# Antibody substitutions at a helix and loop surface of an archaeal glutaredoxin domain

The surface covered by this antibody Fv runs along a helix of the target, into the loop that follows it, and across to a second helix and the tail of the chain. It mixes leucines and isoleucines with polar and charged side chains. The target is a glutaredoxin domain-containing protein from a Thermoprotei archaeon.

Target sequence: MVKNPEVYLFVEKNNNECLKAEELLRSLNIPFILIDVDKNGVRGWMLKDFGTMEVPLLATQNAVVIGLKNIENFVKNNIIKPL

Starting Fv: VH: EVQLLESGGGLVQPGGSLRLSCAASGFTFSDYTMSWVRQAPGKGLEWVSSINAELDITYYADSVKGRFTISRDNSKNTLYLQMNSLRAEDTAVYYCARRGDGYSPSGYAFDVWGQGTTVTVSS VL: QAVLTQPASLSASPGASASLTCTLRSGMSVGDLSIYWYQQKPGSPPQYLLRYKSDSDKQQGSGVPSRFSGSKDASANAGILLISGLQSEDEADYYCMILVPYSDVFGGGTKLTVL

Co-folded model of the target and the binder:
């Protein structure tokens, strides 16, 4: 009954690469949750959980993909399915 | 005066090839995802393929994957569809369509359509 | 199993209302999806009518009369196009569409006849 997309895109404001990553996912109809890394503690959580604070960062159940170029390559070569 | 004008349709034998073109005007072509949507005689609409703005990302319906290639030339404001290994079931009117960018109120609607070009695949 | 199911035809009288349904297959939920609607008259390309996600997130296409509106029936897992005050020019084929990852999916269409 309830489906959760479980796709997260970590971004910061005024970052062109983050904007392009967001546009890419939306243009491919991929549902995702946008996470603003400048909110309380998010960068700290990123470092703990992913080992990096770099953005844009795409997190799925199966992958953590860092950087716009890698995200572009990931979506070209993989199918991101919501659960 | 936003316009999309398809061309390149025609009669072709099974296994043949055809290249469709869509000339765009009246808007900044490079800002938009562009799509092909087809309609077989007496049937409904079927999305065929899309190509994203500014990125080299293409996606295809399963029915055409591996046989059709969508491309664009932003310097000529032109969208293309290269159709190879054509089958009788590819017989349809092929529409060029502009897809909304998600920032306008229309969201991701196909808000501009061409008049279509007819492809007939027959022995 | 079709992703979107529309009745093949529907008839209604001038001045009445027609309610065109677009049902998602089981396993999908209409809840958070935008439903896009298109009208196609014979010999013409489709035209965008409207989209509906919620009462606070919807849009009427340019030049589309206010008698066209969208809604959802969550218990039926369906999007709905309502056409009130039917006029003869509303006789057309109507398609719904949703966006799924890597694909845009159309329903099979409903032929609306105004008798």
């Amino acid at each position: 009954m309830v489906k959760n997309p479980e796709v997260y895109l970590f971004v910061e404001k005024n970052n062109n690469e983050c904007l392009k990553a967001e546009e890419l996912l939306r243009s491919l109809n991929i549902p995702f949750i946008l996470i603003d890394v400048d909110k309380n503690g998010v960068r700290g959580w990123m470092l703990k959980d992913f080992g990096t604070m770099e953005v844009p960062l795409l997190a799925t159940q199966n992958a953590v993909v860092i950087g716009l170029k890698n995200i572009e390559n990931f979506v070209k070569n993989n199918i991101i399915k919501p659960l | 005066e936003v316009q999309l004008l398809e061309s390149g349709g025609g009669l072709v034998q099974p296994g043949g090839s055809l290249r469709l073109s869509c000339a765009a005007s009246g808007f900044t072509f490079s800002d938009y995802t562009m799509s092909w949507v087809r309609q077989a005689p007496g049937k409904g609409l079927e999305w065929v393929s899309s190509i994203n703005a500014e990125l080299d990302i293409t996606y295809y319906a399963d029915s055409v994957k591996g046989r059709f290639t969508i491309s664009r030339d932003n310097s000529k404001n032109t969208l293309y569809l290269q159709m190879n290994s054509l089958r009788a079931e590819d017989t349809a009117v092929y529409y060029c369509a502009r897809r909304g960018d998600g920032y306008s109120p229309s969201g991701y609607a196909f808000d501009v359509w061409g008049q279509g070009t007819t492809v007939t695949v027959s022995s | 199993q079709a992703v979107l199911t529309q009745p093949a035809s529907l008839s209604a009288s001038p001045g009445a209302s027609a309610s065109l349904t677009c049902t998602l297959r089981s396993g999908m939920s209409v809840g958070d999806l935008s439903i896009y609607w298109y009208q196609q008259k014979p010999g013409s390309p489709p035209q965008y009518l409207l989209r509906y996600k919620s009462d606070s997130d919807k849009q009427q296409g340019s030049g589309v009369p206010s008698r066209f509106s969208g809604s959802k029936d969550a218990s039926a897992n369906a999007g709905i196009l309502l056409i009130s005050g039917l006029q003869s020019e509303d006789e057309a084929d109507y398609y719904c569409m949703i966006l799924v990852p890597y694909s845009d999916v159309f329903g099979g269409g409903t032929k609306l006849t105004v008798l």

All structures and binding effects described here were predicted by computation, not measured. Binder residues carry the label VH or VL, and unlabelled residues belong to the target. Numbering is sequential along each chain and follows no antibody scheme. Each trial was built on, and compared with, the best design up to that point, called the baseline.

## Trial 1: Tyrosine in place of VL Pro101

Tyrosine in place of VL Pro101, in CDR-L3, was predicted to be strongly deleterious. The proline had rested against Asn29, Ile30 and Pro82, where the target's loop meets its tail. The variant could not be placed reliably on the target. Proline is compact and restricts the backbone, so a tyrosine may have both loosened CDR-L3 and crowded the site.

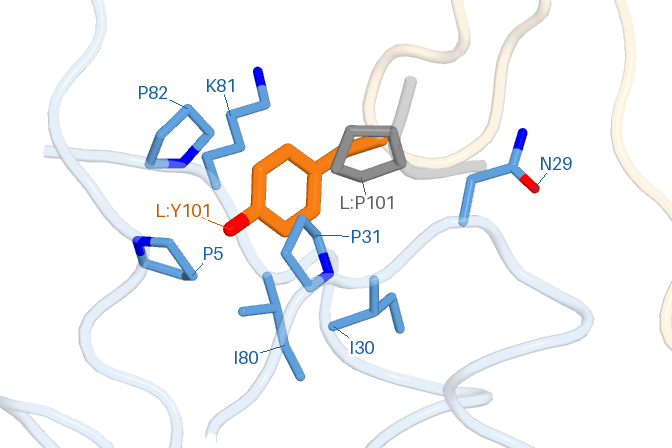
Tyrosine (new, orange) in place of VL Pro101 (old, gray), with target residues including Asn29, Ile30 and Pro82 in blue. The close-ups each come from a single predicted structure, whose polar contacts are dashed; the text counts only contacts that most of the models share.

## Trial 2: Phenylalanine in place of VL Tyr102

With phenylalanine in place of VL Tyr102, predicted binding was reduced. This CDR-L3 tyrosine had paired its backbone with that of Leu28, nestled among Leu28, Ile30, Ile79 and Ile80, and hydrogen-bonded to the backbone of Asn78. The variant's position was uncertain, but phenylalanine lacks only the hydroxyl, which suggests that the bond to Asn78 mattered.

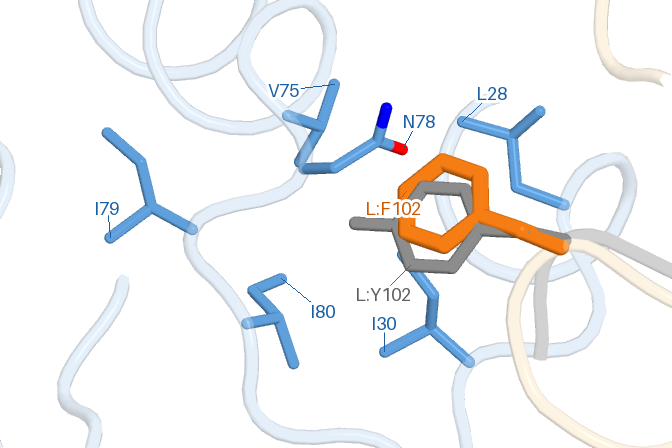
Phenylalanine in place of VL Tyr102, with target Leu28, Ile30, Asn78 and Ile79.

## Trial 3: Glycine in place of VL Ser103

The design with glycine in place of VL Ser103 underperformed in silico. This CDR-L3 serine had hydrogen-bonded to Asn29 through its backbone. Glycine could in principle do the same, yet no dependable complex emerged. Its extra flexibility may have made that backbone harder to hold in position.

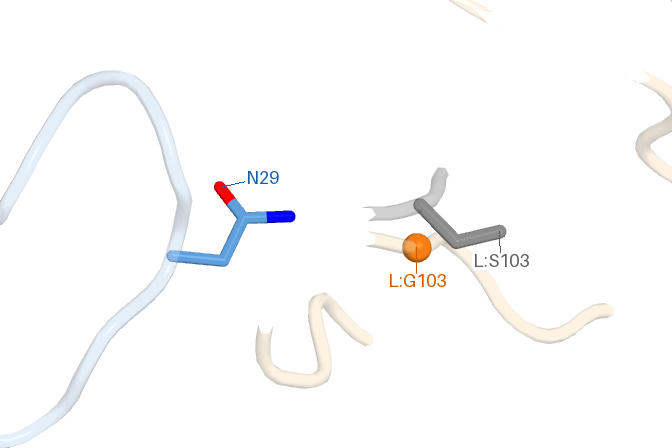
Glycine in place of VL Ser103, beside target Asn29.

## Trial 4: Lysine in place of VL Tyr102

Lysine in place of VL Tyr102 gave an Fv that was predicted to bind more weakly. The tyrosine ring had lain among Leu28, Ile30, Ile79 and Ile80, while the lysine's contacts could not be established. A flexible, charged side chain is probably a poor match for this nonpolar patch.

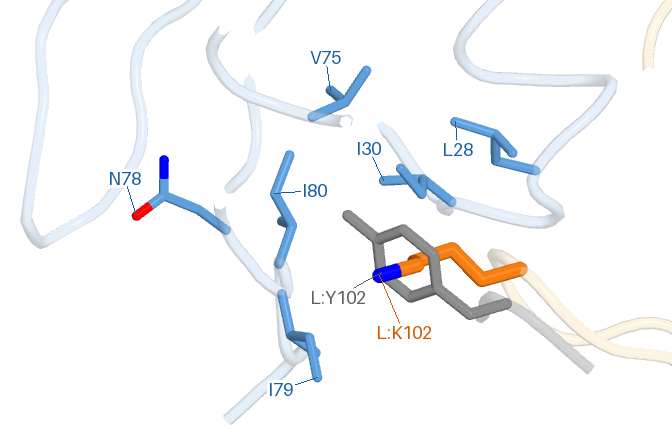
Lysine in place of VL Tyr102, overlaid on the baseline's pose, with target Leu28, Ile30, Ile79 and Ile80.

## Trial 5: Leucine in place of VH Asp56

Leucine in place of VH Asp56, in CDR-H2, was predicted to be deleterious. The aspartate had made no consistent contact with the target, and the variant had no trustworthy binding geometry. The contacts therefore do not explain this result.

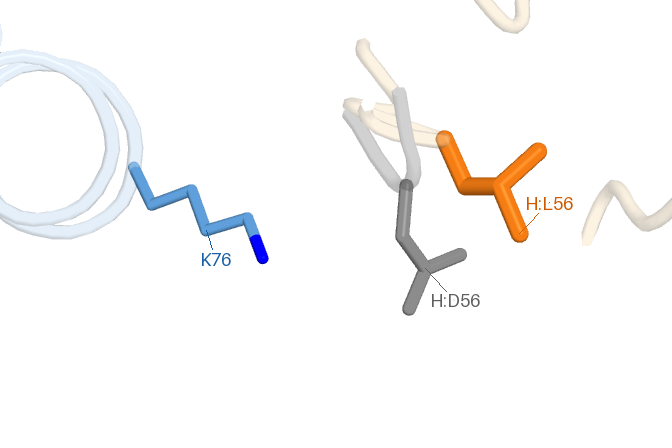
Leucine in place of VH Asp56, superimposed on the baseline's pose, with target Lys76.

## Trial 6: Isoleucine in place of VL Leu99

The modelled interface deteriorated sharply with isoleucine in place of VL Leu99. The leucine, in CDR-L3, had leaned against Asn29, and the variant found no convincing fit. The two side chains are isomers with similar hydrophobicity, so shape is the likely cause: isoleucine branches closer to the backbone.

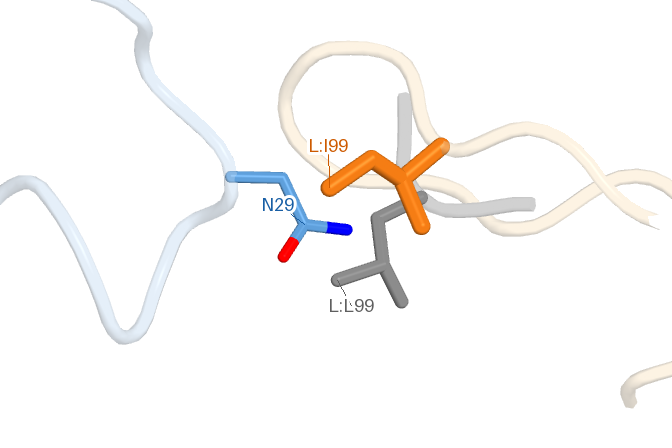
Isoleucine in place of VL Leu99, next to target Asn29.

## Trial 7: Alanine in place of VL Tyr102

Predicted binding was greatly reduced by alanine in place of VL Tyr102. The substitution removed both the ring that had covered Leu28, Ile30, Ile79 and Ile80 and the hydroxyl that had reached Asn78, and the binding mode became uncertain. Alanine fared worse than phenylalanine or lysine had on this baseline, plausibly because a methyl group leaves the most space unfilled.

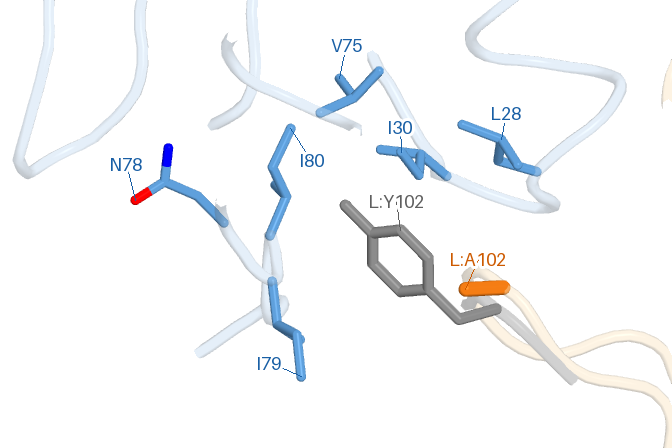
Alanine in place of VL Tyr102, overlaid on the baseline's pose, with target Leu28, Ile30, Asn78 and Ile80.

## Trial 8: Isoleucine in place of VH Asn52

Isoleucine in place of VH Asn52, in CDR-H2, was predicted to be beneficial. The asparagine had touched Ser27 and hydrogen-bonded to it. Isoleucine gave up that bond but lay against both Ser27 and Leu28, at the end of the target helix. Elsewhere, VH Arg99 lost its hydrogen bond to the backbone of Arg26.

Nonpolar contact with Leu28 apparently outweighed these losses. Hydrogen bonds often yield little net gain at an interface, because their partners must first give up bonds to water. The substitution was carried forward into the baseline.

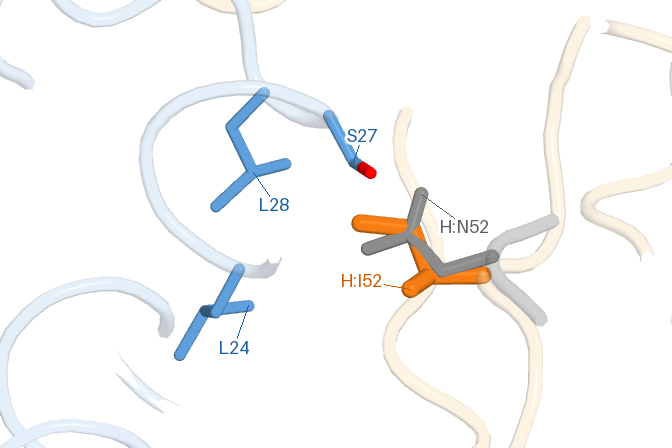
Isoleucine in place of VH Asn52, with target Leu24, Ser27 and Leu28.

## Trial 9: Serine in place of VL Val100

With serine in place of VL Val100, the Fv was predicted to bind far more weakly. This CDR-L3 valine had hydrogen-bonded to Asn29 through its main chain, and the variant could not be positioned with confidence. Serine has the same main-chain atoms, so the valine side chain may have acted indirectly, by supporting the shape of the loop.

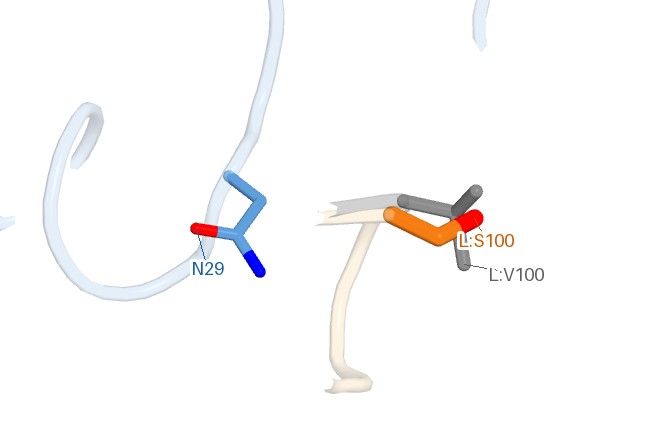
Serine in place of VL Val100, near target Asn29.

## Trial 10: Histidine in place of VL Val100

Histidine in place of VL Val100 underperformed by a wide margin in silico. No reliable complex showed whether the backbone bond to Asn29 survived. Since a smaller and a larger polar residue both fared badly, the position seems to suit valine's compact, branched, nonpolar shape.

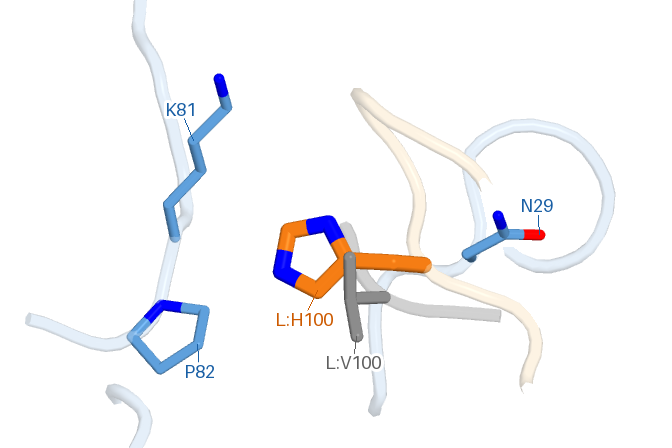
Histidine in place of VL Val100, set onto the baseline's pose, with target Asn29, Lys81 and Pro82.

## Trial 11: Phenylalanine in place of VL Leu99

Phenylalanine in place of VL Leu99 was predicted to be highly deleterious. Leucine had fitted against Asn29, whereas the placement of this variant remained unresolved. Taken with the isoleucine trial, the result suggests that hydrophobicity alone is insufficient here and that the space suits leucine's particular outline.

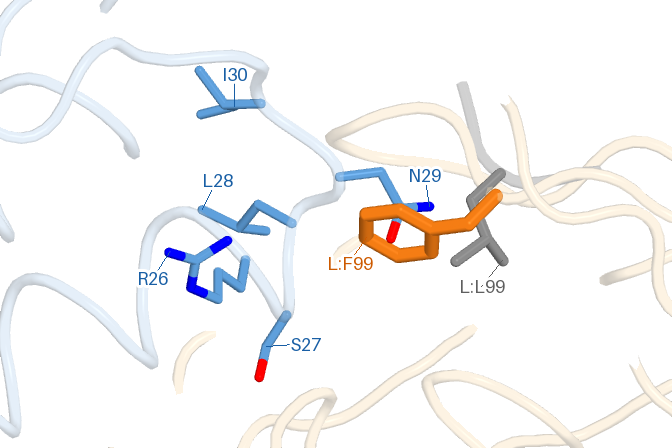
Phenylalanine in place of VL Leu99, superimposed on the baseline's pose, with target Arg26 through Ile30.

## Trial 12: Isoleucine in place of VL Pro101

With isoleucine in place of VL Pro101, the modelled interface deteriorated severely. In this baseline the proline had touched Asn29 and Pro82, and the variant gave no credible arrangement to compare. Isoleucine kept the position nonpolar, which points to proline's ring and constrained backbone as the features that were missed.

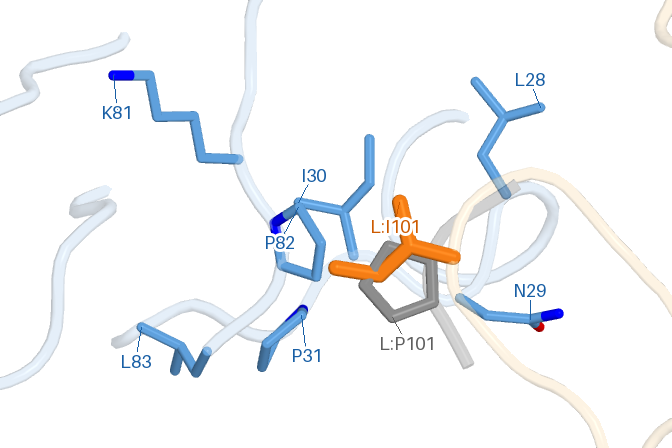
Isoleucine in place of VL Pro101, with target Asn29, Ile30, Lys81 and Pro82.

## Trial 13: Threonine in place of VH Asp101

Predicted binding was improved by threonine in place of VH Asp101. The aspartate, in CDR-H3, had held a negative charge close to the likewise negative Glu23 on the target helix. The neutral threonine only grazed Glu23, while VH Tyr108 gained contact with that glutamate.

Because threonine itself touched so little, the benefit probably came from relieving repulsion, perhaps helped by the new tyrosine packing. This substitution joined VH Ile52 in the baseline.

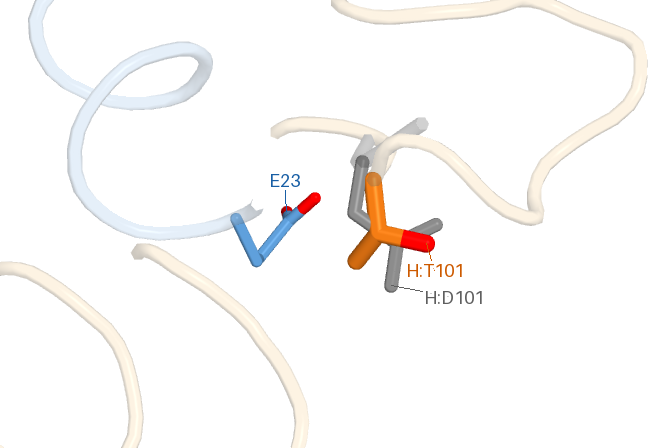
Threonine in place of VH Asp101, beside target Glu23.

## Trial 14: Phenylalanine in place of VH Leu55

The Fv with phenylalanine in place of VH Leu55 was predicted to bind more tightly. This CDR-H2 leucine had spanned the two target helices, touching Leu24 and Glu72. Phenylalanine kept both contacts and also reached Leu68, and the neighbouring VH Glu54 came to rest against Lys20.

The broader ring probably covered more of the nonpolar surface between the helices. It was retained in the baseline alongside VH Ile52 and VH Thr101.

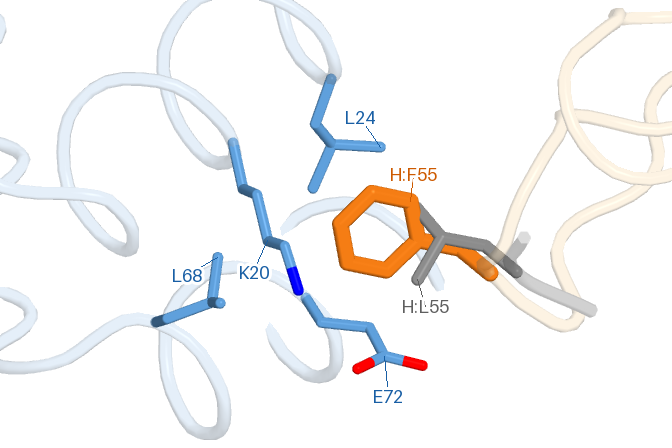
Phenylalanine in place of VH Leu55, with target Lys20, Leu24, Leu68 and Glu72.

## Trial 15: Phenylalanine in place of VL Tyr102

Tried on the updated baseline, phenylalanine in place of VL Tyr102 underperformed heavily in silico. The tyrosine hydroxyl had by now been bonding to the backbones of both Val75 and Asn78, and those bonds disappeared. Phenylalanine preserved the main-chain pairing with Leu28 and the packing against Leu28, Ile30 and Ile79, but touched Lys81 instead of Ile80.

Farther away, VH Ile57 traded contact with Leu24 for Leu28, and VH Glu54 no longer rested against Lys20. Much of the ring's packing survived, so the hydroxyl appears to be an anchor, possibly one that helps orient the whole Fv.

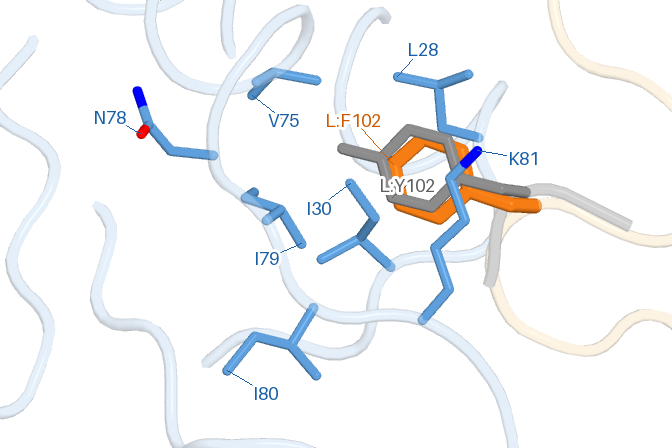
Phenylalanine in place of VL Tyr102, with target Leu28, Val75, Asn78, Ile80 and Lys81.

## Trial 16: Asparagine in place of VH Phe55

Asparagine in place of VH Phe55 reduced predicted binding. Where the ring had covered Leu24, Leu68 and Glu72, asparagine merely brushed Leu24 and Glu72. Phenylalanine thus ranked above both leucine and asparagine, consistent with a preference for a large nonpolar side chain that can reach Leu68.

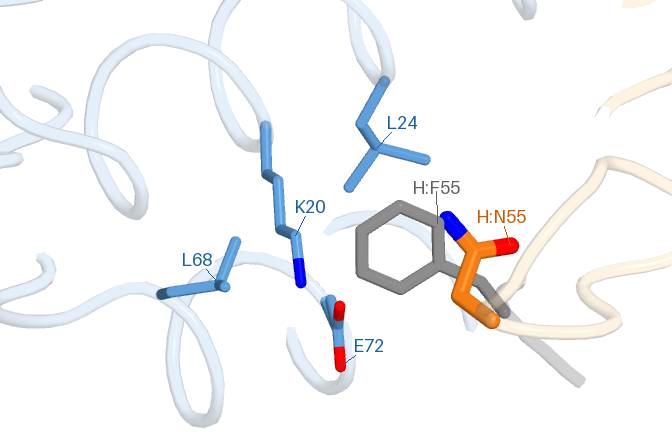
Asparagine in place of VH Phe55, with target Leu24, Leu68 and Glu72.

## Trial 17: Serine in place of VL Pro101

Serine in place of VL Pro101 left the Fv predicted to bind much more weakly. Proline's packing against Asn29 and Pro82 was lost. Serine instead paired its backbone with that of Asn29, hydrogen-bonded through its side chain to the backbones of Asn29 and Ile80, and touched Lys81.

These new contacts look favorable and do not explain the result. As with tyrosine and isoleucine, losing proline's fit and backbone restraint may have been the overriding cost.

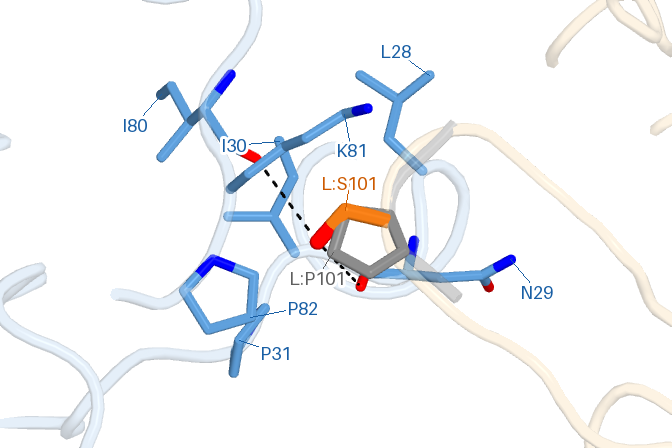
Serine in place of VL Pro101, with target Asn29, Ile80, Lys81 and Pro82.

## The final design

The best design was the one from trial 14, with isoleucine in place of VH Asn52, phenylalanine in place of VH Leu55 and threonine in place of VH Asp101. Its VL was unchanged. It far outperformed the starting Fv in silico, and its interface was modelled with confidence.

Final Fv: VH: EVQLLESGGGLVQPGGSLRLSCAASGFTFSDYTMSWVRQAPGKGLEWVSSIIAEFDITYYADSVKGRFTISRDNSKNTLYLQMNSLRAEDTAVYYCARRGTGYSPSGYAFDVWGQGTTVTVSS VL: QAVLTQPASLSASPGASASLTCTLRSGMSVGDLSIYWYQQKPGSPPQYLLRYKSDSDKQQGSGVPSRFSGSKDASANAGILLISGLQSEDEADYYCMILVPYSDVFGGGTKLTVL

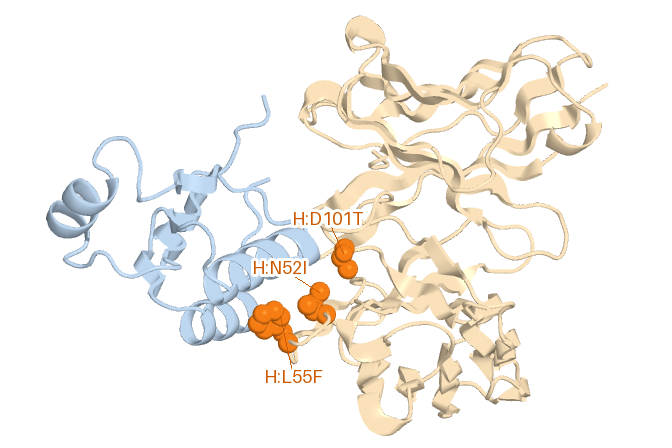
The whole final complex, with the target in pale blue, the binder in pale orange and the side chains that differ from the start as orange spheres.

## What this target wants from a binder

Around Asn29, the predictions favored a precisely shaped CDR-L3. In the final model, VL Leu99 and VL Pro101 lay against this target asparagine, while VL Asp104, VH Arg99 and the backbones of VL Val100 and VL Ser103 hydrogen-bonded to it. Tyrosine was preferred at VL position 102, offering a ring for Leu28, Ile30, Ile79 and Ile80 and a hydroxyl for the backbones of Val75 and Asn78.

Along the helices, the predictions favored nonpolar CDR-H2 side chains: isoleucine at VH position 52 to reach Leu28, and an aromatic ring at VH position 55 to span Leu24 and Leu68. VH Ile57 and VH Tyr59 extended this packing, and VH Glu54 formed a salt bridge with Lys20. A neutral residue was preferred at VH position 101, near Glu23, which hydrogen-bonded to VH Tyr108 and the backbone of VH Gly102.

The predictions argued against a negative charge beside Glu23, a small polar residue at VH position 55, leucine in place of VH Asp56, and removal of the VL Tyr102 hydroxyl. They also disfavored every substitution tried from VL Leu99 through VL Ser103, even those that looked conservative or added hydrogen bonds.